# Editing a nanobody against a fungal TUDOR domain protein

The target is the hypervirulence associated protein TUDOR domain-containing protein from Basidiomycota.

Target sequence: MPTDPQDLQKGDEVSWKWGAGHPKGEVKDVVEDKATITTKRGSEVTRDGSEEDPAVIVKTQNGSDGIKYAHELDGVNPSK

Starting nanobody, numbered sequentially along the chain: ELQLVESGGGLVQAGGSLTVSCAASGFGIRNFDMGWSRQAPGKERELVAAIFLDVPFFYADTVKGRFTISRDNAKNTLYLQMNSLKPEDTAMYYCAAQRARDKPSRGPPVFYWGQGTQVTVSG

The predicted pose of the binder on its target:
């Protein structure tokens, strides 16, 4: 249903194709400019989002934080 | 000229342990997300484990608690530690890498794949 990046909200379940699998995560934030997270091991990850393709901070099912561009997400399950 | 070469596969008894490695050349892995997939005879290739820069983000349910993905950027190498191995873990194990881009661009290949290393679990 929501294919528009601006419809992404905190709490939505999203997924993406990675290799031979389809990992999932929960949206923590949607950032239309530079987004930065610090991993549990202290590394910084930066992605430059835009209005058309925001950087989406996700909490994966393994409990890690990551950043995906909205265009990489191919499954959106709204939180309700 | 990007290359991924897996190694460390072999024959191991059920209940045993094995570490497989994936050495990268032609690029530094520090800016890549990486992962392991496997394919048993007659089955589809499946994602086993994957890691963002330094934090795992995926383990298949069938391997949780038994397998650990890790990487060593100084050695330009990805690892998969496999413990409590079962016959159903028998498969060709493939390394894959995806460049973590600051900005997306239209472009072909999303993933670089290695040639695989065979893991056979007997018993």
């Amino acid at each position: 249903m929501p294919t528009d990046p601006q419809d992404l909200q905190k709490g939505d379940e999203v997924s993406w194709k990675w290799g031979a699998g389809h990992p999932k995560g929960e949206v923590k934030d949607v950032v239309e400019d530079k987004a930065t997270i610090t991993t549990k091991r202290g590394s910084e990850v930066t992605r430059d989002g835009s209005e058309e393709d925001p950087a989406v901070i996700v909490k994966t099912q393994n409990g890690s934080d990551g950043i995906k561009y909205a265009h990489e997400l191919d499954g959106v399950n709204p939180s309700k | 000229e990007l290359q991924l070469v897996e190694s460390g596969g072999g024959l191991v008894q059920a209940g045993g342990s094995l570490t497989v490695s994936c050495a990268a050349s032609g690029f530094g892995i520090r800016n890549f997300d990486m992962g392991w997939s496997r394919q048993a005879p007659g089955k589809e290739r499946e994602l086993v484990a994957a890691i963002f820069l330094d934090v795992p983000f995926f383990y298949a349910d069938t391997v949780k608690g038994r397998f650990t993905i890790s990487r060593d950027n100084a050695k330009n190498t990805l690892y998969l530690q496999m413990n409590s191995l079962k016959p159903e873990d028998t498969a060709m194990y493939y390394c894959a890498a995806q460049r973590a881009r600051d900005k997306p661009s239209r472009g072909p290949p999303v993933f670089y794949w290695g040639q695989g290393t065979q893991v056979t679990v007997s018993g």

All structures and outcomes here come from computed predictions, not from measurements.

## Variant 1

Q: Could V55G+P56G+F57D boost the binder's affinity for the target?

A: No, predicted binding falls below the starting design, our first reference. Binder F57 gives up its packing against target W16, W18, P23 and T60, and all three new CDR2 residues only graze the target in a shifted pose. Removing so much nonpolar surface at once may be the cost.

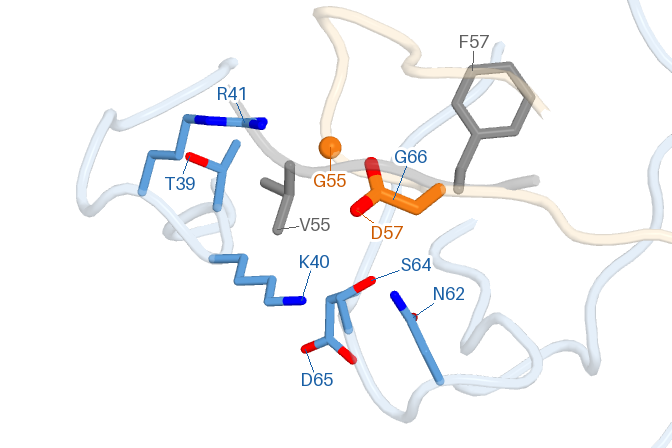
F57D and V55G near target R41, N62 and S64, with old side chains gray, new ones orange and target residues blue. These views use one predicted model apiece and draw its polar contacts as dashes; some don't hold up in repeat predictions, and the text doesn't count them.

## Variant 2

Q: Up, down or flat: how does M34V+A97R+D102L affect binding?

A: Sharply down, in the prediction. Binder D102 makes backbone hydrogen bonds with target D48 and Y69 in the reference, while M34 and A97 hardly participate. The variant cannot be placed reliably, so its contacts offer no explanation.

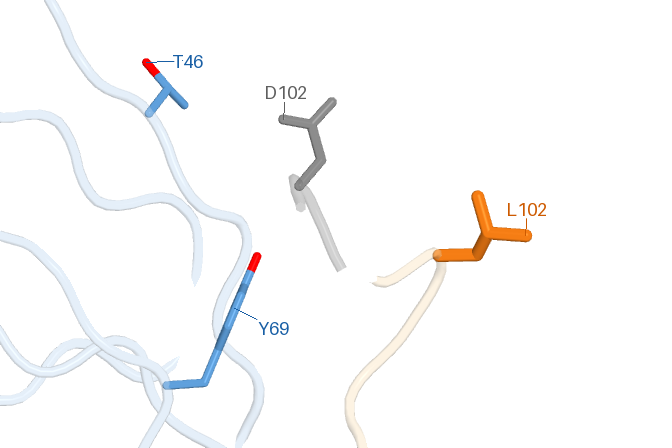
D102L laid onto the reference pose, near target T46 and Y69.

## Variant 3

Q: What does F57D+R101V+S105G do to binding?

A: It strengthens predicted binding, and all three edits enter the reference. As the pose shifts, binder position 57 trades aromatic packing for a salt bridge to target R41. In CDR3, V101 keeps the backbone bond to target R47 and adds packing against E72, while binder G105 brushes target H71. F57D also appears in the weaker variant 1, so any benefit seems to depend on context.

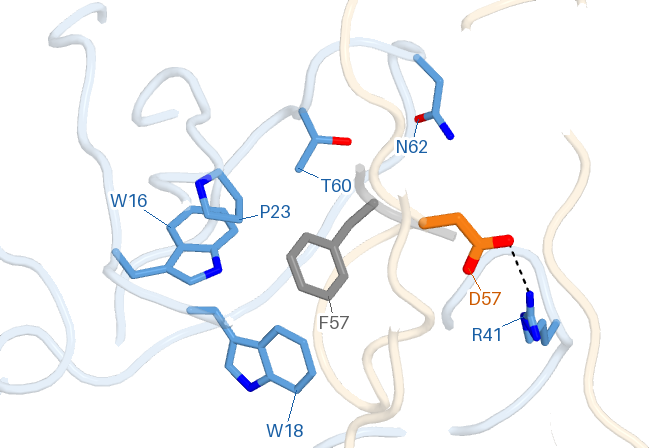
F57D with target W16, W18, P23 and R41.

## Variant 4

Q: Is binding better after P56G+F111M, or not?

A: Better, by prediction, and both edits are carried forward. Binder P56 rests against target T60, N62, S64 and D65, whereas glycine only skims S64. Binder M111 covers target W18 and G19 as phenylalanine does. Glycine's flexibility may help neighboring D57, which now also packs against target R41, but neither edit is tested alone.

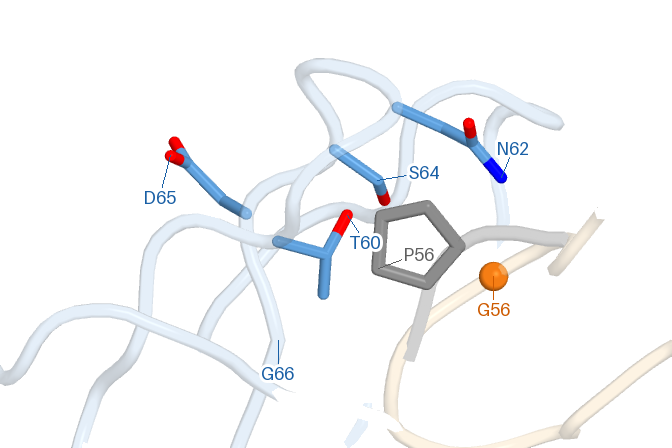
P56G beside target T60, N62, S64 and D65.

## Variant 5

Q: Does D54A+R106Q compromise recognition of the target?

A: No, predicted recognition is about the same, and the reference stays. Binder A54 loses the salt bridges to target R47 and K68 but keeps the backbone bond with I67. Binder Q106 likewise keeps its backbone bond to target H71. Removing a negative charge near target E72 may offset the lost bridges.

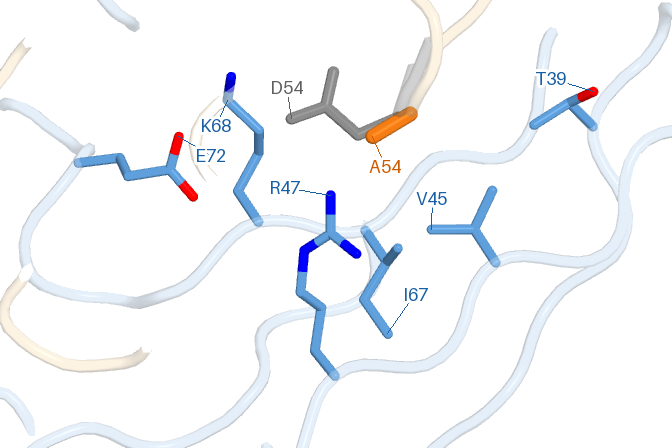
D54A among target R47, I67, K68 and E72.

## Variant 6

Q: Could D54A+V55G boost binding?

A: No, it is expected to stay level. Binder V55 lies against target W16, G66 and K68, and glycine surrenders that packing. Binder A54 still bonds to the backbone of target I67 and now leans on that residue, which may compensate.

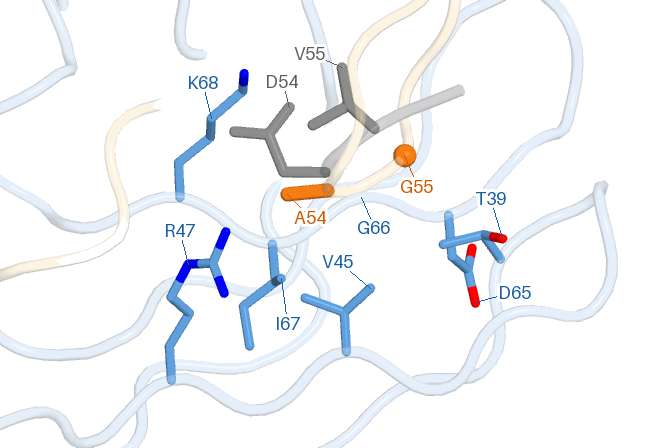
D54A and V55G near target G66, I67 and K68.

## Variant 7

Q: Up, down or flat: where does F52G+D54A+G56P take binding?

A: Flat, as modelled. Binder position 52 exchanges ring packing on target W18 and P23 for a backbone bond to R41, and binder A54 keeps its bond to target I67. The restored proline contacts target W16, V58, T60 and S64 through G66, possibly making up for the missing ring.

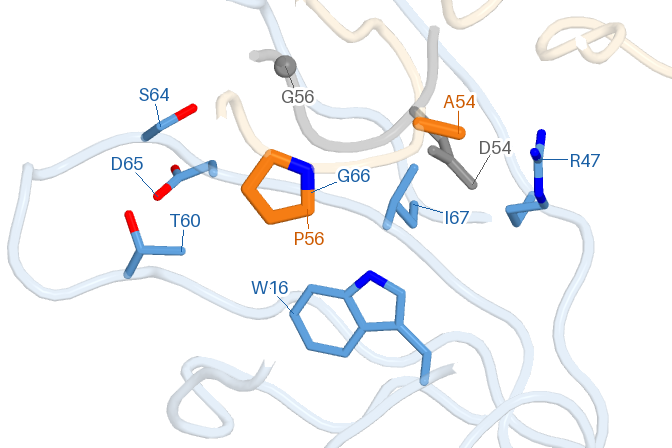
D54A and G56P with target W16, T60 and I67.

## Variant 8

Q: What does G35Y+D54T do to binding?

A: It greatly weakens predicted binding, leaving no trustworthy pose. Binder G35 in CDR1 sits at the edge of target W18, where a tyrosine may not fit. Threonine removes the charge of binder D54, but so does the tolerated alanine. Crowding at 35 or threonine's branched shape is therefore a likelier cause.

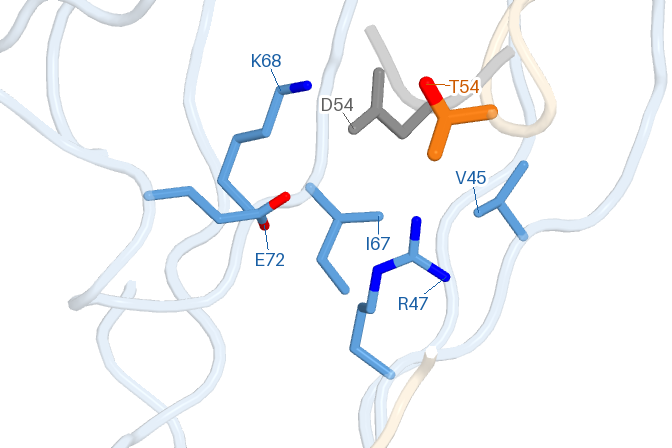
D54T near target R47, I67 and K68.

## Variant 9

Q: Is binding better after D54A+D102T, or not?

A: Not better; the prediction is essentially unchanged. Binder D102 only grazes target R47 and Y69 in this reference, and T102 gains a backbone bond to Y69. Binder A54 again drops the salt bridges while holding target I67.

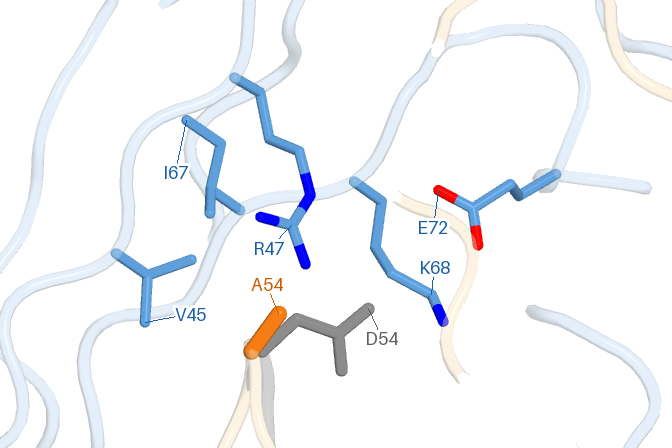
D54A beside target V45, R47 and I67.

## Variant 10

Q: Does F58T+A97V+K103R compromise recognition?

A: Yes, severely, according to the prediction. Binder T58 still meets target P23, while binder positions 97 and 103 lose only faint contacts. Elsewhere, binder L47 and M111 lose their packing on target G19, and binder D57 on target R41. A loosened grip on the G19 loop may contribute, though no single edit can be blamed.

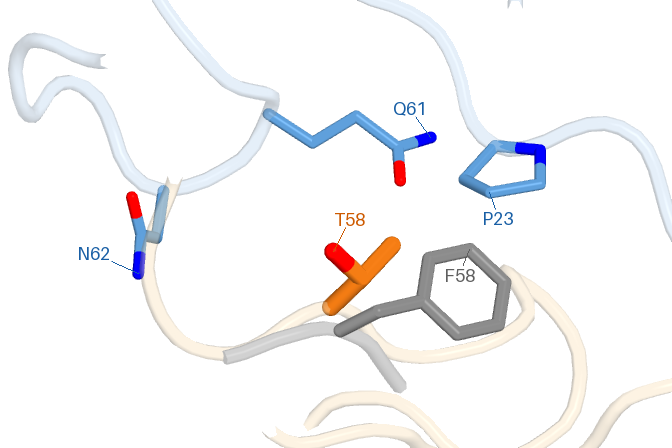
F58T with target P23, Q61 and N62.

## Variant 11

Q: Could D54A+D102E+R106Q boost affinity?

A: No, computed binding stays level. Binder E102 gains a backbone bond to target Y69, and binder A54 and Q106 retain theirs to target I67 and H71. Such bonds can survive a side-chain swap, which may explain the tolerance.

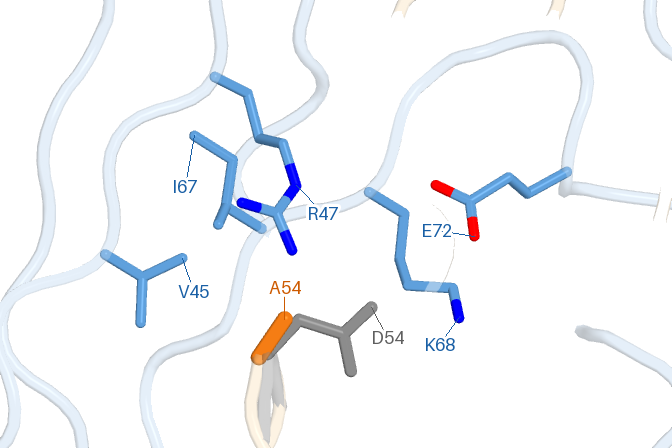
D54A near target R47, I67 and K68.

## Variant 12

Q: Up, down or flat: how does F52D+V55L+R106Y affect binding?

A: Far down, by prediction, with no dependable pose. In the reference, binder F52 covers target W18 and P23, binder V55 meets target W16, and binder R106 bonds to target H71. Variants with glycine at 52 or 55 hold level, so the trouble may be what is added: charge against a nonpolar patch, or bulk.

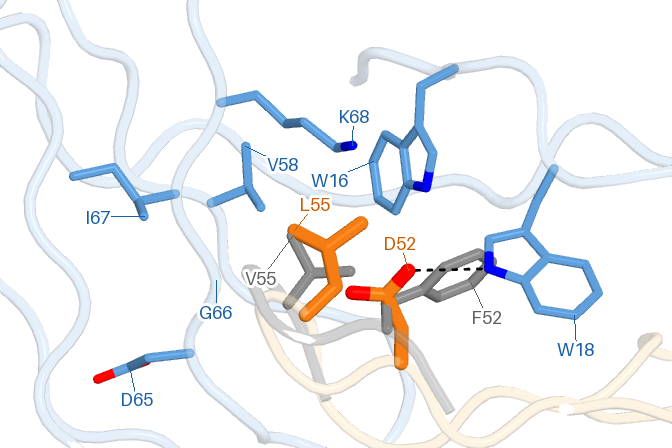
V55L and F52D near target W16, W18 and K68.

## Variant 13

Q: What does V55D+F58L+G105N do to binding?

A: It weakens modelled binding considerably. Binder D55 leaves valine's site by target W16, G66 and K68 for T39, and binder D54 loses its backbone bond to target I67 and bridge to K68. Binder N105 forfeits glycine's backbone bonds to target D53 and H71, while binder L58 keeps target P23 and adds Q61. Disruption in either CDR2 or CDR3 could explain the drop.

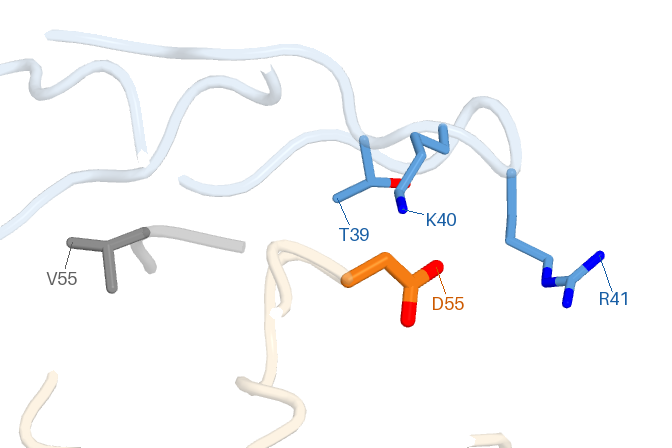
V55D near target T39, K40 and R41, with the old binder laid onto the new pose.

## Variant 14

Q: Is binding better after D54S+G56L+K103S, or not?

A: It is predicted to be much worse. Binder S54 holds target I67 without the salt bridges, and binder S103 stays peripheral. Binder L56 gains packing on target T60 and S64, but neighboring D57 loses its packing on target R41 and backbone bond to N62. Leucine's bulk may displace the loop.

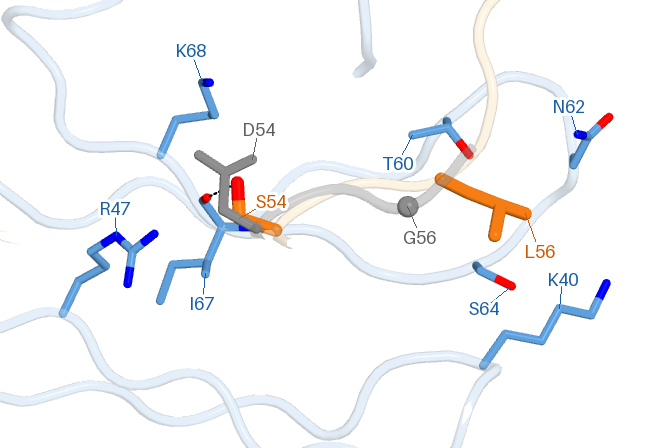
D54S and G56L with target T60, N62, S64 and I67.

## Variant 15

Q: Does I51N+F52I+D54K compromise recognition?

A: Yes, predicted recognition suffers badly, and no reliable pose emerges. The edits replace binder I51, which lies against target R41, and the ring covering target W18 and P23. They also put a positive charge where aspartate pairs with target R47 and K68. Repulsion is plausible, but is not tested separately.

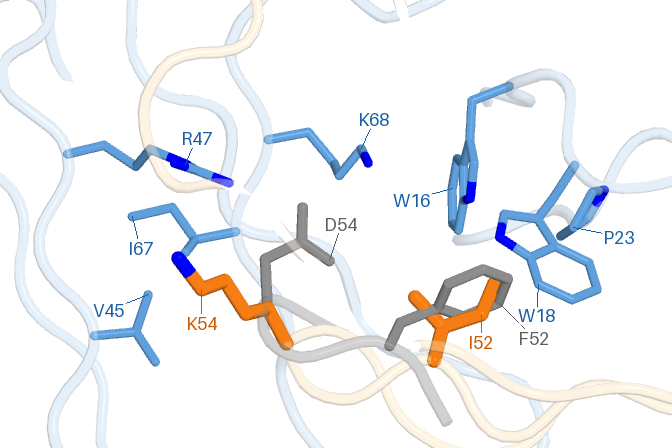
D54K and F52I near target W18, P23, R47 and K68.

## Variant 16

Q: Could D54A+M111F boost binding?

A: No, it is expected to hold steady. Binder A54 keeps target I67, and either side chain at binder position 111 covers target W18 and G19. This suggests methionine is not essential there.

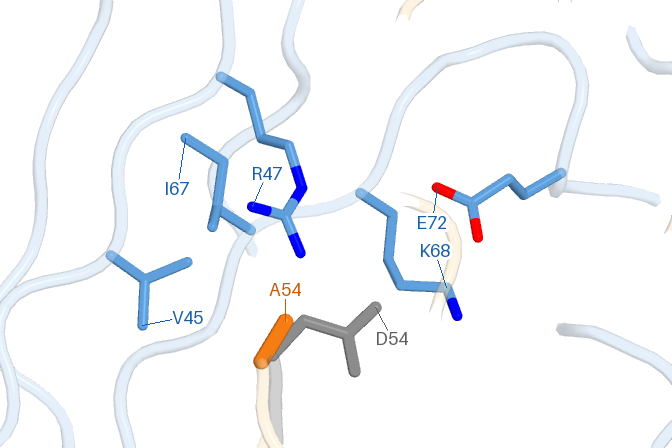
D54A among target V45, I67 and K68.

## Variant 17

Q: Up, down or flat: how does M34Y+D54E+F58L affect binding?

A: Down, as computed. Binder E54 keeps the bridge to target K68 but loses the one to R47, and remains near negatively charged E72. Binder Y34 only brushes target W18, as methionine does, while binder L58 adds target W16, T60 and Q61. Those gains may be outweighed by lost packing, from binder D57 on target R41 and binder M111 on target G19.

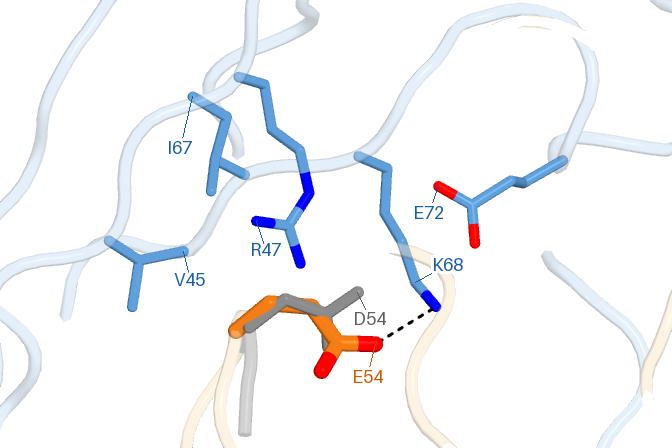
D54E with target R47, K68 and E72.

## What this target wants

The best predicted design is variant 4, which carries P56G+F57D+R101V+S105G+F111M relative to the start. Its interface is modelled with moderate confidence.

Final sequence: ELQLVESGGGLVQAGGSLTVSCAASGFGIRNFDMGWSRQAPGKERELVAAIFLDVGDFYADTVKGRFTISRDNAKNTLYLQMNSLKPEDTAMYYCAAQRAVDKPGRGPPVMYWGQGTQVTVSG

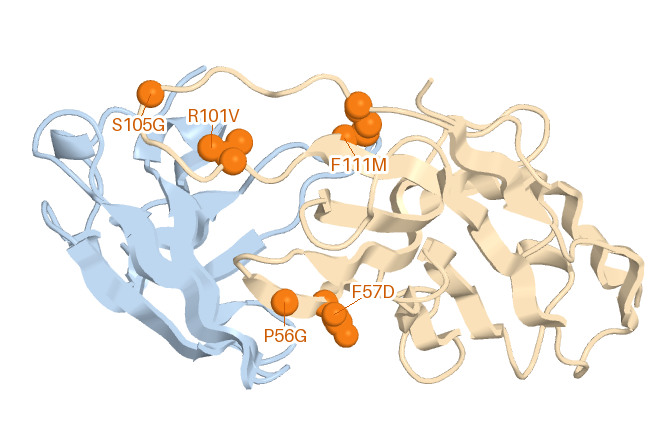
The final complex, with the target pale blue, the binder pale orange and side chains that differ from the start as orange spheres.

The predictions favor a largely nonpolar cradle around the target loop from W18 to P23. Binder L47, F52, F58, A96 and W113 line it, along with methionine or phenylalanine at 111, while S37 and Q98 add hydrogen bonds.

In CDR2, they favor aspartate at 57 facing target R41, alongside binder V55 and G56. At binder position 54, the backbone bond to target I67 seems to matter more than the salt bridges, since every alanine variant holds level. In CDR3, the favored combination has V101 against target E72 and G105 making backbone bonds to target D53 and H71. Binder positions 102 and 106 accept some polar substitutes.

The predictions disfavor variants with bulky residues at binder positions 35 or 56, aspartate at 52 or 55, or replacements for M34, A97 or F58. Variants with lysine, threonine, serine or glutamate at 54 also fare worse. All of these edits come with others, so each is a caution rather than an isolated cause.